The target was a GST N-terminal domain-containing protein from Panagrolaimus.

Target sequence: MPEYELLYLHLGIRATPIRLMLTYLGIPFKDTTFDRKKEWPLLKPSLPFGHCPVLVIDKTTKIAQTVAIMHFLAKEHGLEPEGNLNQAFAEMFAHQCQDAFMAIRPWIRII

Starting nanobody, numbered sequentially along the chain: QVQLQESGGGLVQAGGSLRLSCAASGRGLRVENMAWFRQTPGKEREFVAAIDISTGRTLYADSVKGRLTISRGNAKNTVSLQMNVLKPDDTAVYYCAAVALDNTFYKTYWGQGTQVTVSS

Structure prediction before any mutation:
Amino acid sequence: MPEYELLYLHLGIRATPIRLMLTYLGIPFKDTTFDRKKEWPLLKPSLPFGHCPVLVIDKTTKIAQTVAIMHFLAKEHGLEPEGNLNQAFAEMFAHQCQDAFMAIRPWIRII
Amino acid sequence: QVQLQESGGGLVQAGGSLRLSCAASGRGLRVENMAWFRQTPGKEREFVAAIDISTGRTLYADSVKGRLTISRGNAKNTVSLQMNVLKPDDTAVYYCAAVALDNTFYKTYWGQGTQVTVSS
Repeated sequence: MPEYELLYLHLGIRATPIRLMLTYLGIPFKDTTFDRKKEWPLLKPSLPFGHCPVLVIDKTTKIAQTVAIMHFLAKEHGLEPEGNLNQAFAEMFAHQCQDAFMAIRPWIRII
Repeated sequence: QVQLQESGGGLVQAGGSLRLSCAASGRGLRVENMAWFRQTPGKEREFVAAIDISTGRTLYADSVKGRLTISRGNAKNTVSLQMNVLKPDDTAVYYCAAVALDNTFYKTYWGQGTQVTVSS
């Protein structure tokens, strides 16, 4: 089984769907957070797009973008639905959930 | 265990130059990125510059673009900060930092700092 490390910002919430997925699948991973101001700029030059979250696979390969990470994990660990149309629907819903999550993010931080 | 050692700080007159160096050491260490931060009394530590050790790709704070240059050193896991046209506002303790894997997961490491003082 691949070794996973999830990189993201301390108190950042965009990695939550990835955490839930890894936990649901029972997949061990290292959850590594960085301070947004004090640490994150140090790491940015080596990140695919200079953004979080990032999944590190076997200490070498980095995948960025929340939905892309979720898609990789679904395919690797047997959660991908059967057939092209069903896979498109799953991706459609994942993007919609991410959009909704971003729309309510200020509320979550206040609460 | 990982250690970062800064050198090259000191007193310099405005308009002058300094070159800071930092070396990271540790058994089994793979350094990915190194950076410089600085801190003046009463303020938060601020980012100055970072570099990806393997590719040389850099990132600079807007306040230092064109005057300060981070580069990889000739020795393994070494970076330098060339500081030109120094201003009194550049007076600070300069900290070296690294993100590395040492047989575990990503960690950040900090040096003890070197004082740079720019007199007018």

Every structure and every effect on binding described here was computed, and none was measured.

Relative to the starting design, the initial running best, A98->L was predicted to bind about the same. Alanine at this CDR3 position only grazed L42 in the target's helix, and leucine did no more. The extra hydrophobic bulk apparently found nothing to fill, and the alanine stayed.

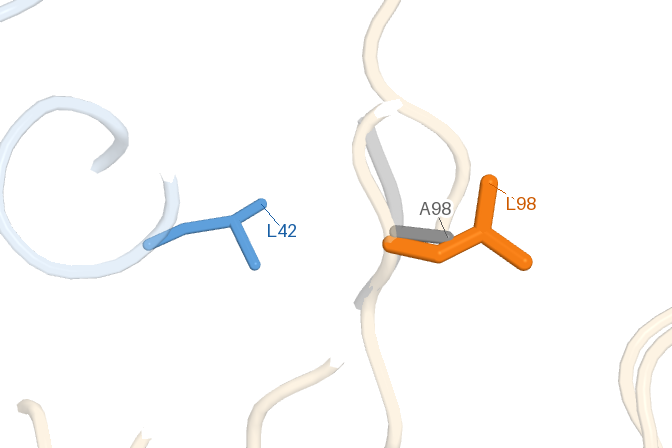
A98->L beside target L42, with the old side chain in gray, the new one in orange and the target in blue. Dashes in these pictures mark polar contacts in a single prediction; only those that persist from model to model count as bonds in the text.

Given A50->P in CDR2, the model expected diminished binding. Proline kept alanine's contacts with target L42 and P45 and added P41, but hydrogen bonds were lost elsewhere, from binder N33 to the target's L43 backbone and from binder Y106 to target K62. The rigid ring may have shifted the fit enough to outweigh the added packing.

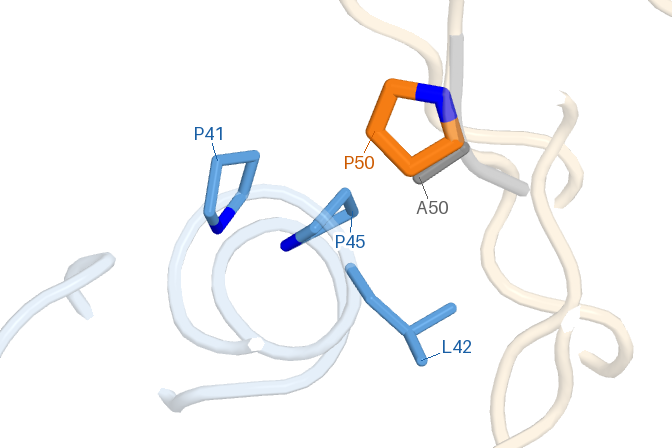
A50->P with target P41, L42 and P45.

The predicted verdict on E32->W + N33->Y + D52->Y + Y106->K was greatly reduced binding, and the complex could not be modelled reliably. In CDR1, E32 had formed a salt bridge with target K62, and N33 had hydrogen-bonded to the target helix, where CDR2's D52 also rested. In CDR3, Y106 had lain against the target's strand residues E5, L7 and V56. With so much replaced at once, no single mutation could be blamed.

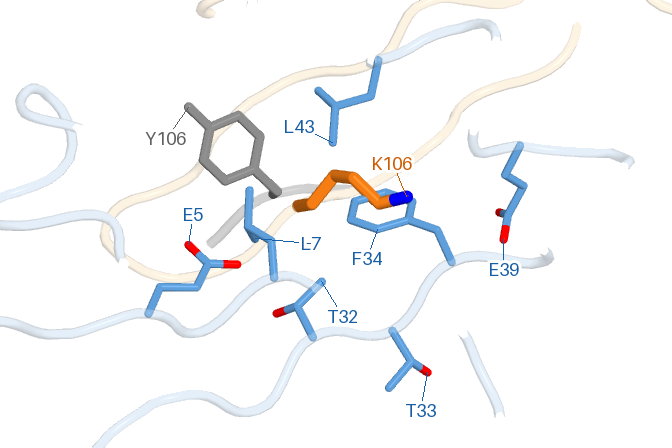
Y106->K, laid onto the earlier design's pose, with target E5, L7, T32, T33, F34, E39 and L43.

Compared with the running best, N33->T + I51->V + D52->Y + L101->I was predicted to bind worse. Threonine kept a hydrogen bond to the target's L42 backbone but lacked asparagine's bonds to L43 and S46. Tyrosine met target P45 and S46 as aspartate had, isoleucine still touched target K59, and V51 made no lasting contact. Binder A50 also came away from the helix, so a poorer fit there was a plausible cause.

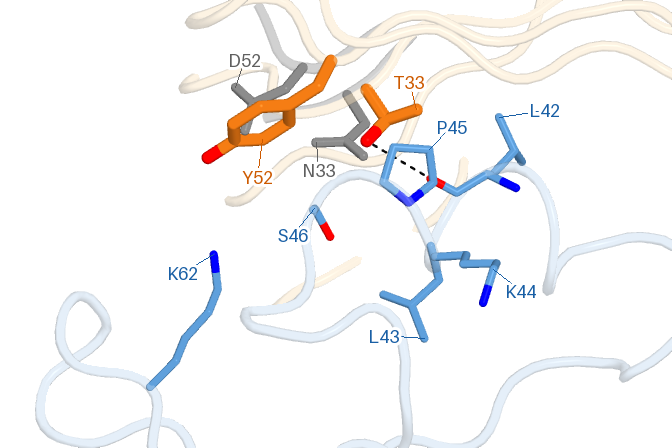
N33->T and D52->Y with target L42 to S46 and K62.

For A50->V + A98->S + V99->P + F105->W, the model expected weaker binding. V50 still met target L42 and P45, and P99 still met L42 and L43, while S98 lost alanine's faint touch on L42. At the tip of CDR3, tryptophan retained phenylalanine's contacts with target E5 and K30 but not E3. These small differences did not clearly explain the decline.

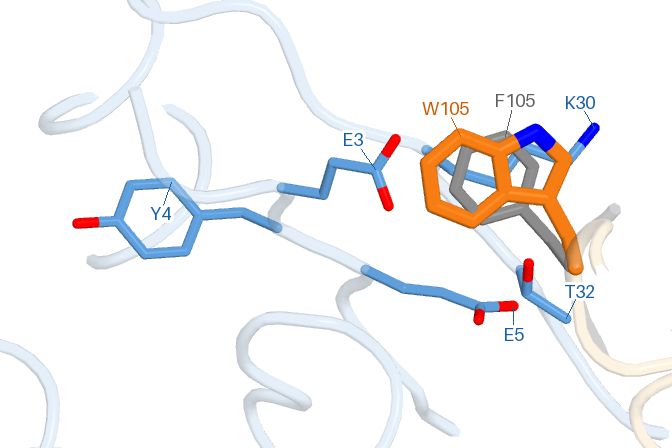
F105->W with target E3, Y4, E5, K30 and T32.

The verdict on R30->D + L59->F + L101->E + N103->D was a large predicted loss of binding, with no trustworthy placement of the nanobody. Binder R30 had hydrogen-bonded to the backbone of target K59, a loop residue that binder L101 contacted and N103 brushed. The binder's own L59 had leaned on target P41 and K44. Acids near a lysine might look attractive, but aspartate cannot donate arginine's hydrogen bond, and the clustered negative charges may have repelled each other or nearby target E3 and E5.

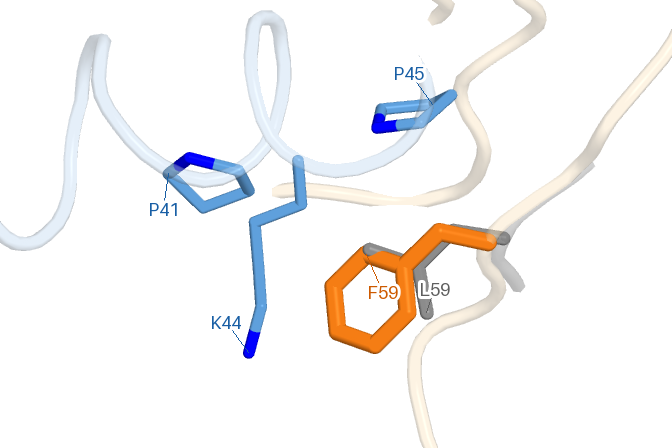
Binder L59->F with target P41, K44 and P45.

Against the running best, I51->H was expected to bind worse. This CDR2 isoleucine had only skimmed target P45, and histidine made no steady contact. The effect seemed indirect: although binder N33 gained packing with target S46, binder A50 lost L42 and P45, and framework F37 lost L42. Position 51 usually points into the nanobody's core, where a polar ring could have disturbed the neighbors that face the target.

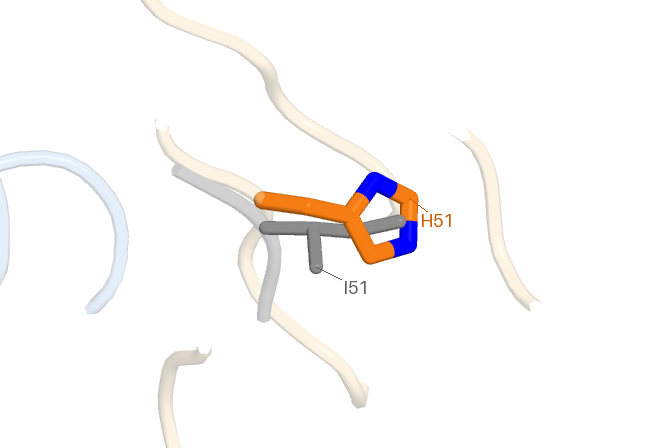
I51->H, with no target residue close enough to be drawn.

Given D52->A + R57->K + N103->G + F105->W, the model expected improved binding, and this mutant became the running best. Alanine met target P45 and S46 as aspartate had, perhaps sparing the cost of burying a charge against proline. Tryptophan lay against target E5 and K30, without phenylalanine's E3 contact. K57 touched target P45 less than arginine had, G103 remained marginal to target K59, and binder A50 lost L42. Contacts had thinned, so they neither explained the gain nor singled out a mutation.

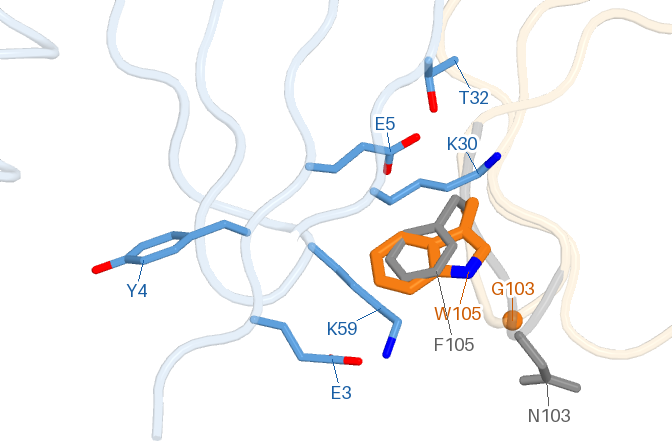
F105->W and N103->G with target E3, Y4, E5, K30, T32 and K59.

The predicted verdict on N33->G + I51->Y + K57->D + L101->F was sharply reduced binding. Glycine gave up all of asparagine's hydrogen bonds to the target helix and hardly reached L42 or S46. Y51 had no stable contact, D57 stayed peripheral, and binder L59 lost target K44. F101 did settle more firmly against target K59, but that probably could not offset the missing polar anchor and another ring at position 51.

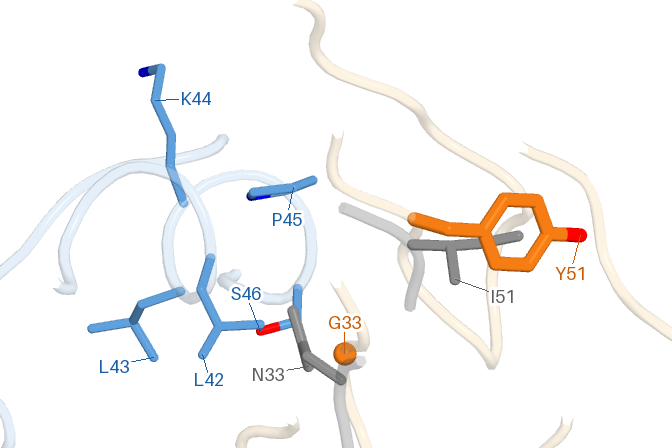
N33->G and I51->Y with target L42 to S46.

Relative to the running best, A98->P + Y106->Q was predicted to bind far worse, and no dependable complex emerged. Tyrosine had covered target E5, L7 and V56 while hydrogen-bonding to K62, and its backbone had bonded to E5. Glutamine can form hydrogen bonds but offers no flat ring for that partly hydrophobic surface. Proline at the base of CDR3, where alanine had scarcely met the target, may also have distorted the loop.

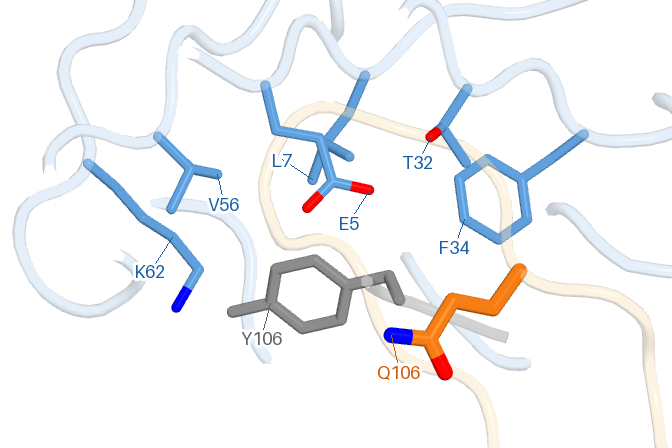
Y106->Q, laid onto the earlier design's pose, with target E5, L7, T32, F34, V56 and K62.

With N33->M + M34->L + A98->W + Y106->V, the model expected much weaker binding and could not place the nanobody with confidence. Binder M34 and A98 had been only on the fringe of target L42, but methionine at 33 removed the amide that bonded to the helix, and valine lacked tyrosine's reach across the strands. Every replacement of Y106 had now accompanied an uncertain complex, though always alongside other mutations.

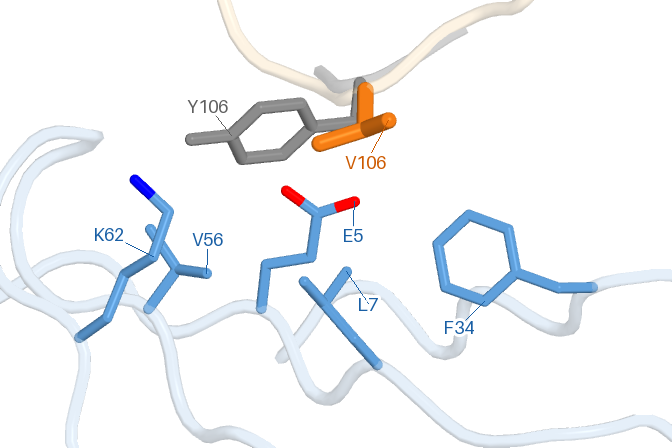
Y106->V with target E5, L7, F34, V56 and K62.

The verdict on I51->M was essentially unchanged predicted binding. Methionine, like isoleucine, just brushed target P45, and a salt bridge appeared elsewhere between framework E44 and target K37 without evident benefit. A flexible nonpolar chain seemed acceptable where histidine had not been, but the mutation was not carried forward.

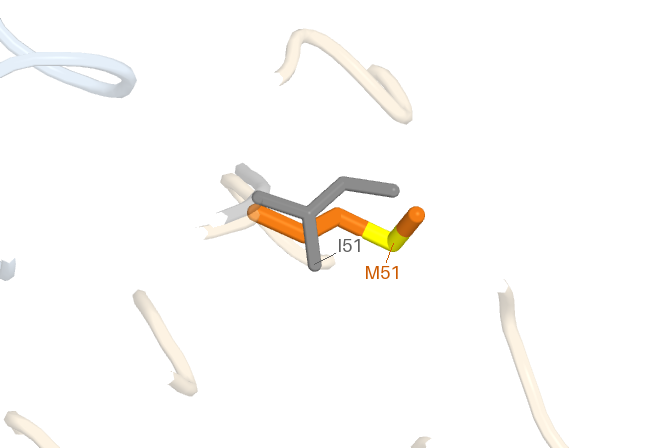
I51->M, with no target residue near enough to be shown.

Compared with the running best, E32->A + W105->F was predicted to bind far worse, and the binding mode was left unresolved. Alanine removed the carboxylate that paired with target K62, and phenylalanine put a smaller ring where tryptophan had met target E5 and K30. Since phenylalanine had supported a defined complex in the starting design, the lost salt bridge was the likelier cause.

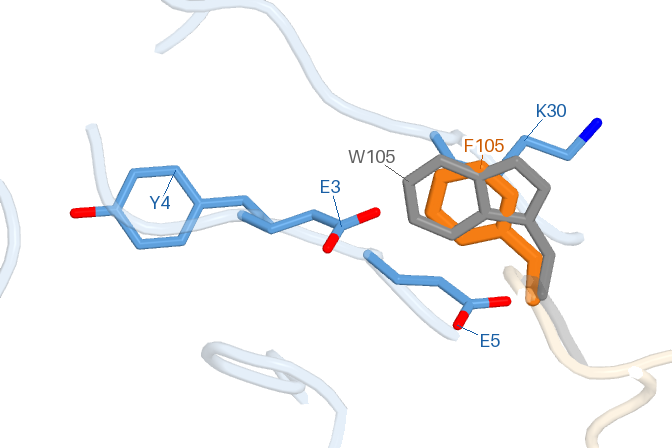
W105->F with target E3, Y4, E5 and K30.

Given E32->D alone, the model expected improved binding, and this mutant took over as the running best. Aspartate preserved the salt bridge to target K62 with a side chain one methylene shorter. Binder W105 gained contact with target E3, while binder Y106 lost its hydrogen bond to K62. The shorter acid may have held the lysine in a more favorable position, or paid less for being immobilized.

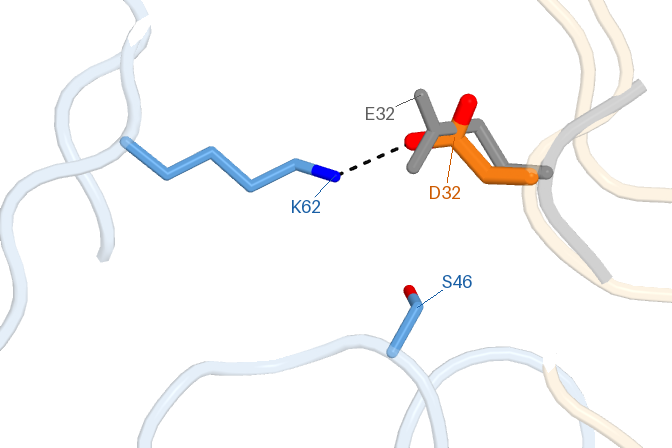
E32->D with target S46 and K62.

The predicted verdict on D32->E + T108->M was reduced binding. Glutamate kept the bridge to target K62 and added a hydrogen bond to S46. In CDR3, methionine spread over target F34, E39 and L42 but gave up threonine's hydrogen bond to E39, while binder V99 lost target F34 and Y106 lost L7. Undoing E32->D could itself have accounted for the decline, so methionine's share was uncertain.

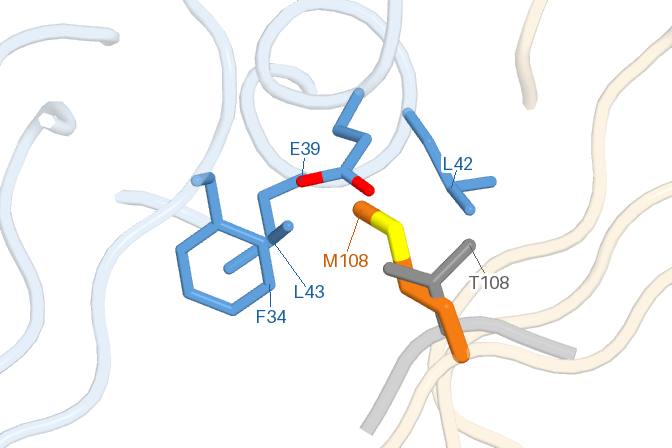
T108->M with target F34, E39, L42 and L43.

Relative to the running best, A52->D + W105->F was expected to bind worse. Both mutations restored starting residues and kept the same partners, target P45 and S46 for position 52 and target E3, E5 and K30 for position 105. Binder A50 even regained target L42. The result suggested that A52, W105 or both had contributed to the earlier gain, perhaps through less buried charge or a broader ring.

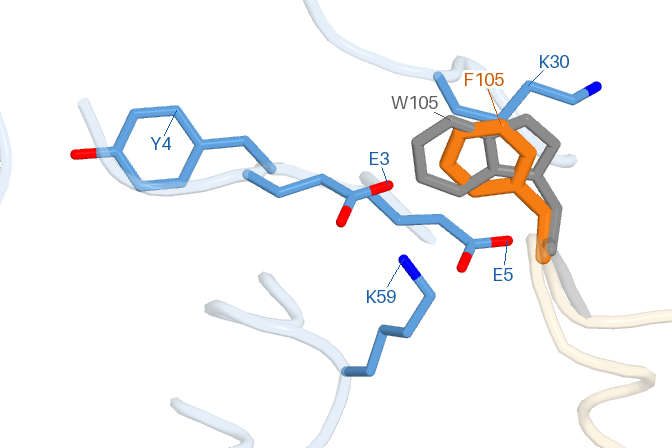
W105->F with target E3, Y4, E5, K30 and K59.

For D32->A + A52->G, the model expected greatly diminished binding and found no convincing arrangement of the pair. The mutant lacked both the acid facing target K62 and the methyl group resting against target P45 and S46. Glycine may have loosened CDR2, but this outcome echoed the other mutant with alanine at 32 and again implicated the salt bridge.

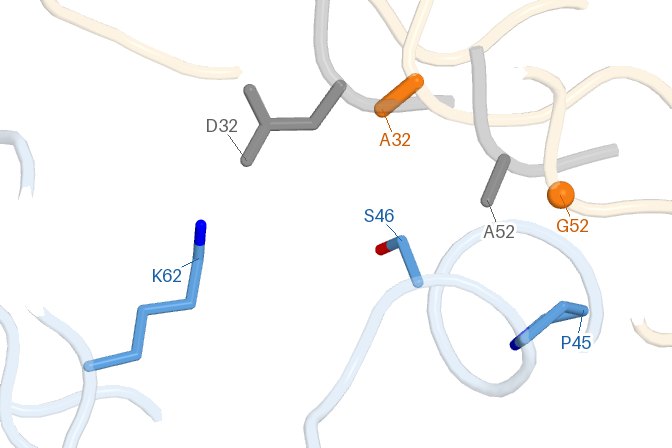
A52->G and D32->A with target P45, S46 and K62.

The verdict on N33->S + I51->A was improved predicted binding, and both mutations were kept. In the running best, asparagine had contacted target L42, L43 and S46, but its hydrogen bonding had dwindled to S46. Serine instead bonded to the L42 backbone and nestled against that residue, while A51 remained as marginal to target P45 as isoleucine. Smaller side chains may have let the helix sit more comfortably. However, threonine had made the same bond in a mutant that fared worse, and neither mutation was tested alone.

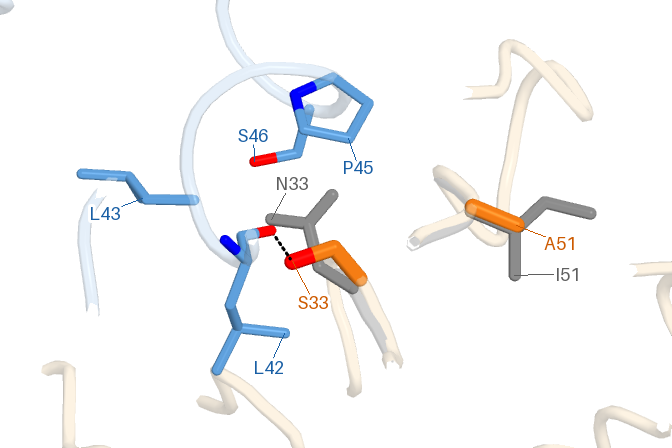
N33->S and I51->A with target L42, L43, P45 and S46.

That mutant was the best design overall. It carried E32->D + N33->S + I51->A + D52->A + R57->K + N103->G + F105->W, had a confidently modelled interface, and was predicted to bind far better than the start.

Final sequence: QVQLQESGGGLVQAGGSLRLSCAASGRGLRVDSMAWFRQTPGKEREFVAAAAISTGKTLYADSVKGRLTISRGNAKNTVSLQMNVLKPDDTAVYYCAAVALDGTWYKTYWGQGTQVTVSS

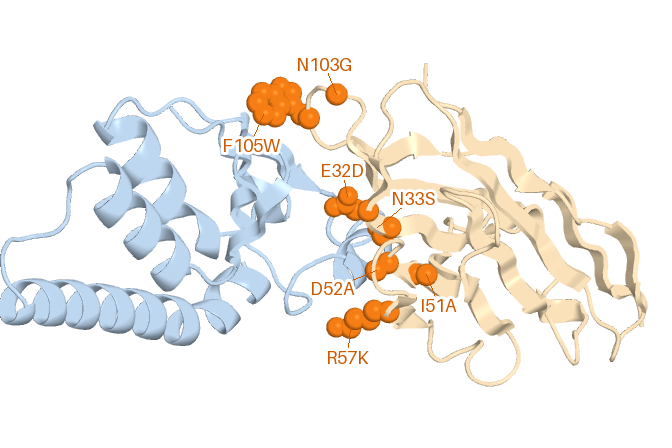
The final complex, with the target in pale blue, the binder in pale orange and side chains that differ from the start as orange spheres.

The predictions favored a binder that gripped both the target's P41 to S46 helix and its neighboring strands. The clearest preference was an acid at binder position 32 to pair with target K62, with aspartate ahead of glutamate. Facing the helix, they favored compact residues: serine at 33 to bond to the L42 backbone, and alanine at 50 and 52 against P45. Binder A35, F37, F47, L59 and V99 supplied the nonpolar surroundings for target P41 and L42. Behind that surface, position 51 accepted alanine, isoleucine or methionine.

On the strands, the favored designs placed aromatic rings from CDR3, with Y106 over target E5, L7 and V56 and, on less certain evidence, W105 against E3, E5 and K30. They also retained binder R30, L101 and T104 around target K59, and T108 hydrogen-bonded to target E39.

The predictions argued against proline at binder position 50 and histidine at 51. From combined mutants, they also counted against losing the acid at 32, replacing Y106, putting glycine or a bulky residue at 33, and crowding acids around target K59. Added contacts alone were a poor guide, and the favored designs mostly kept their polar anchors while trimming side chains near the helix.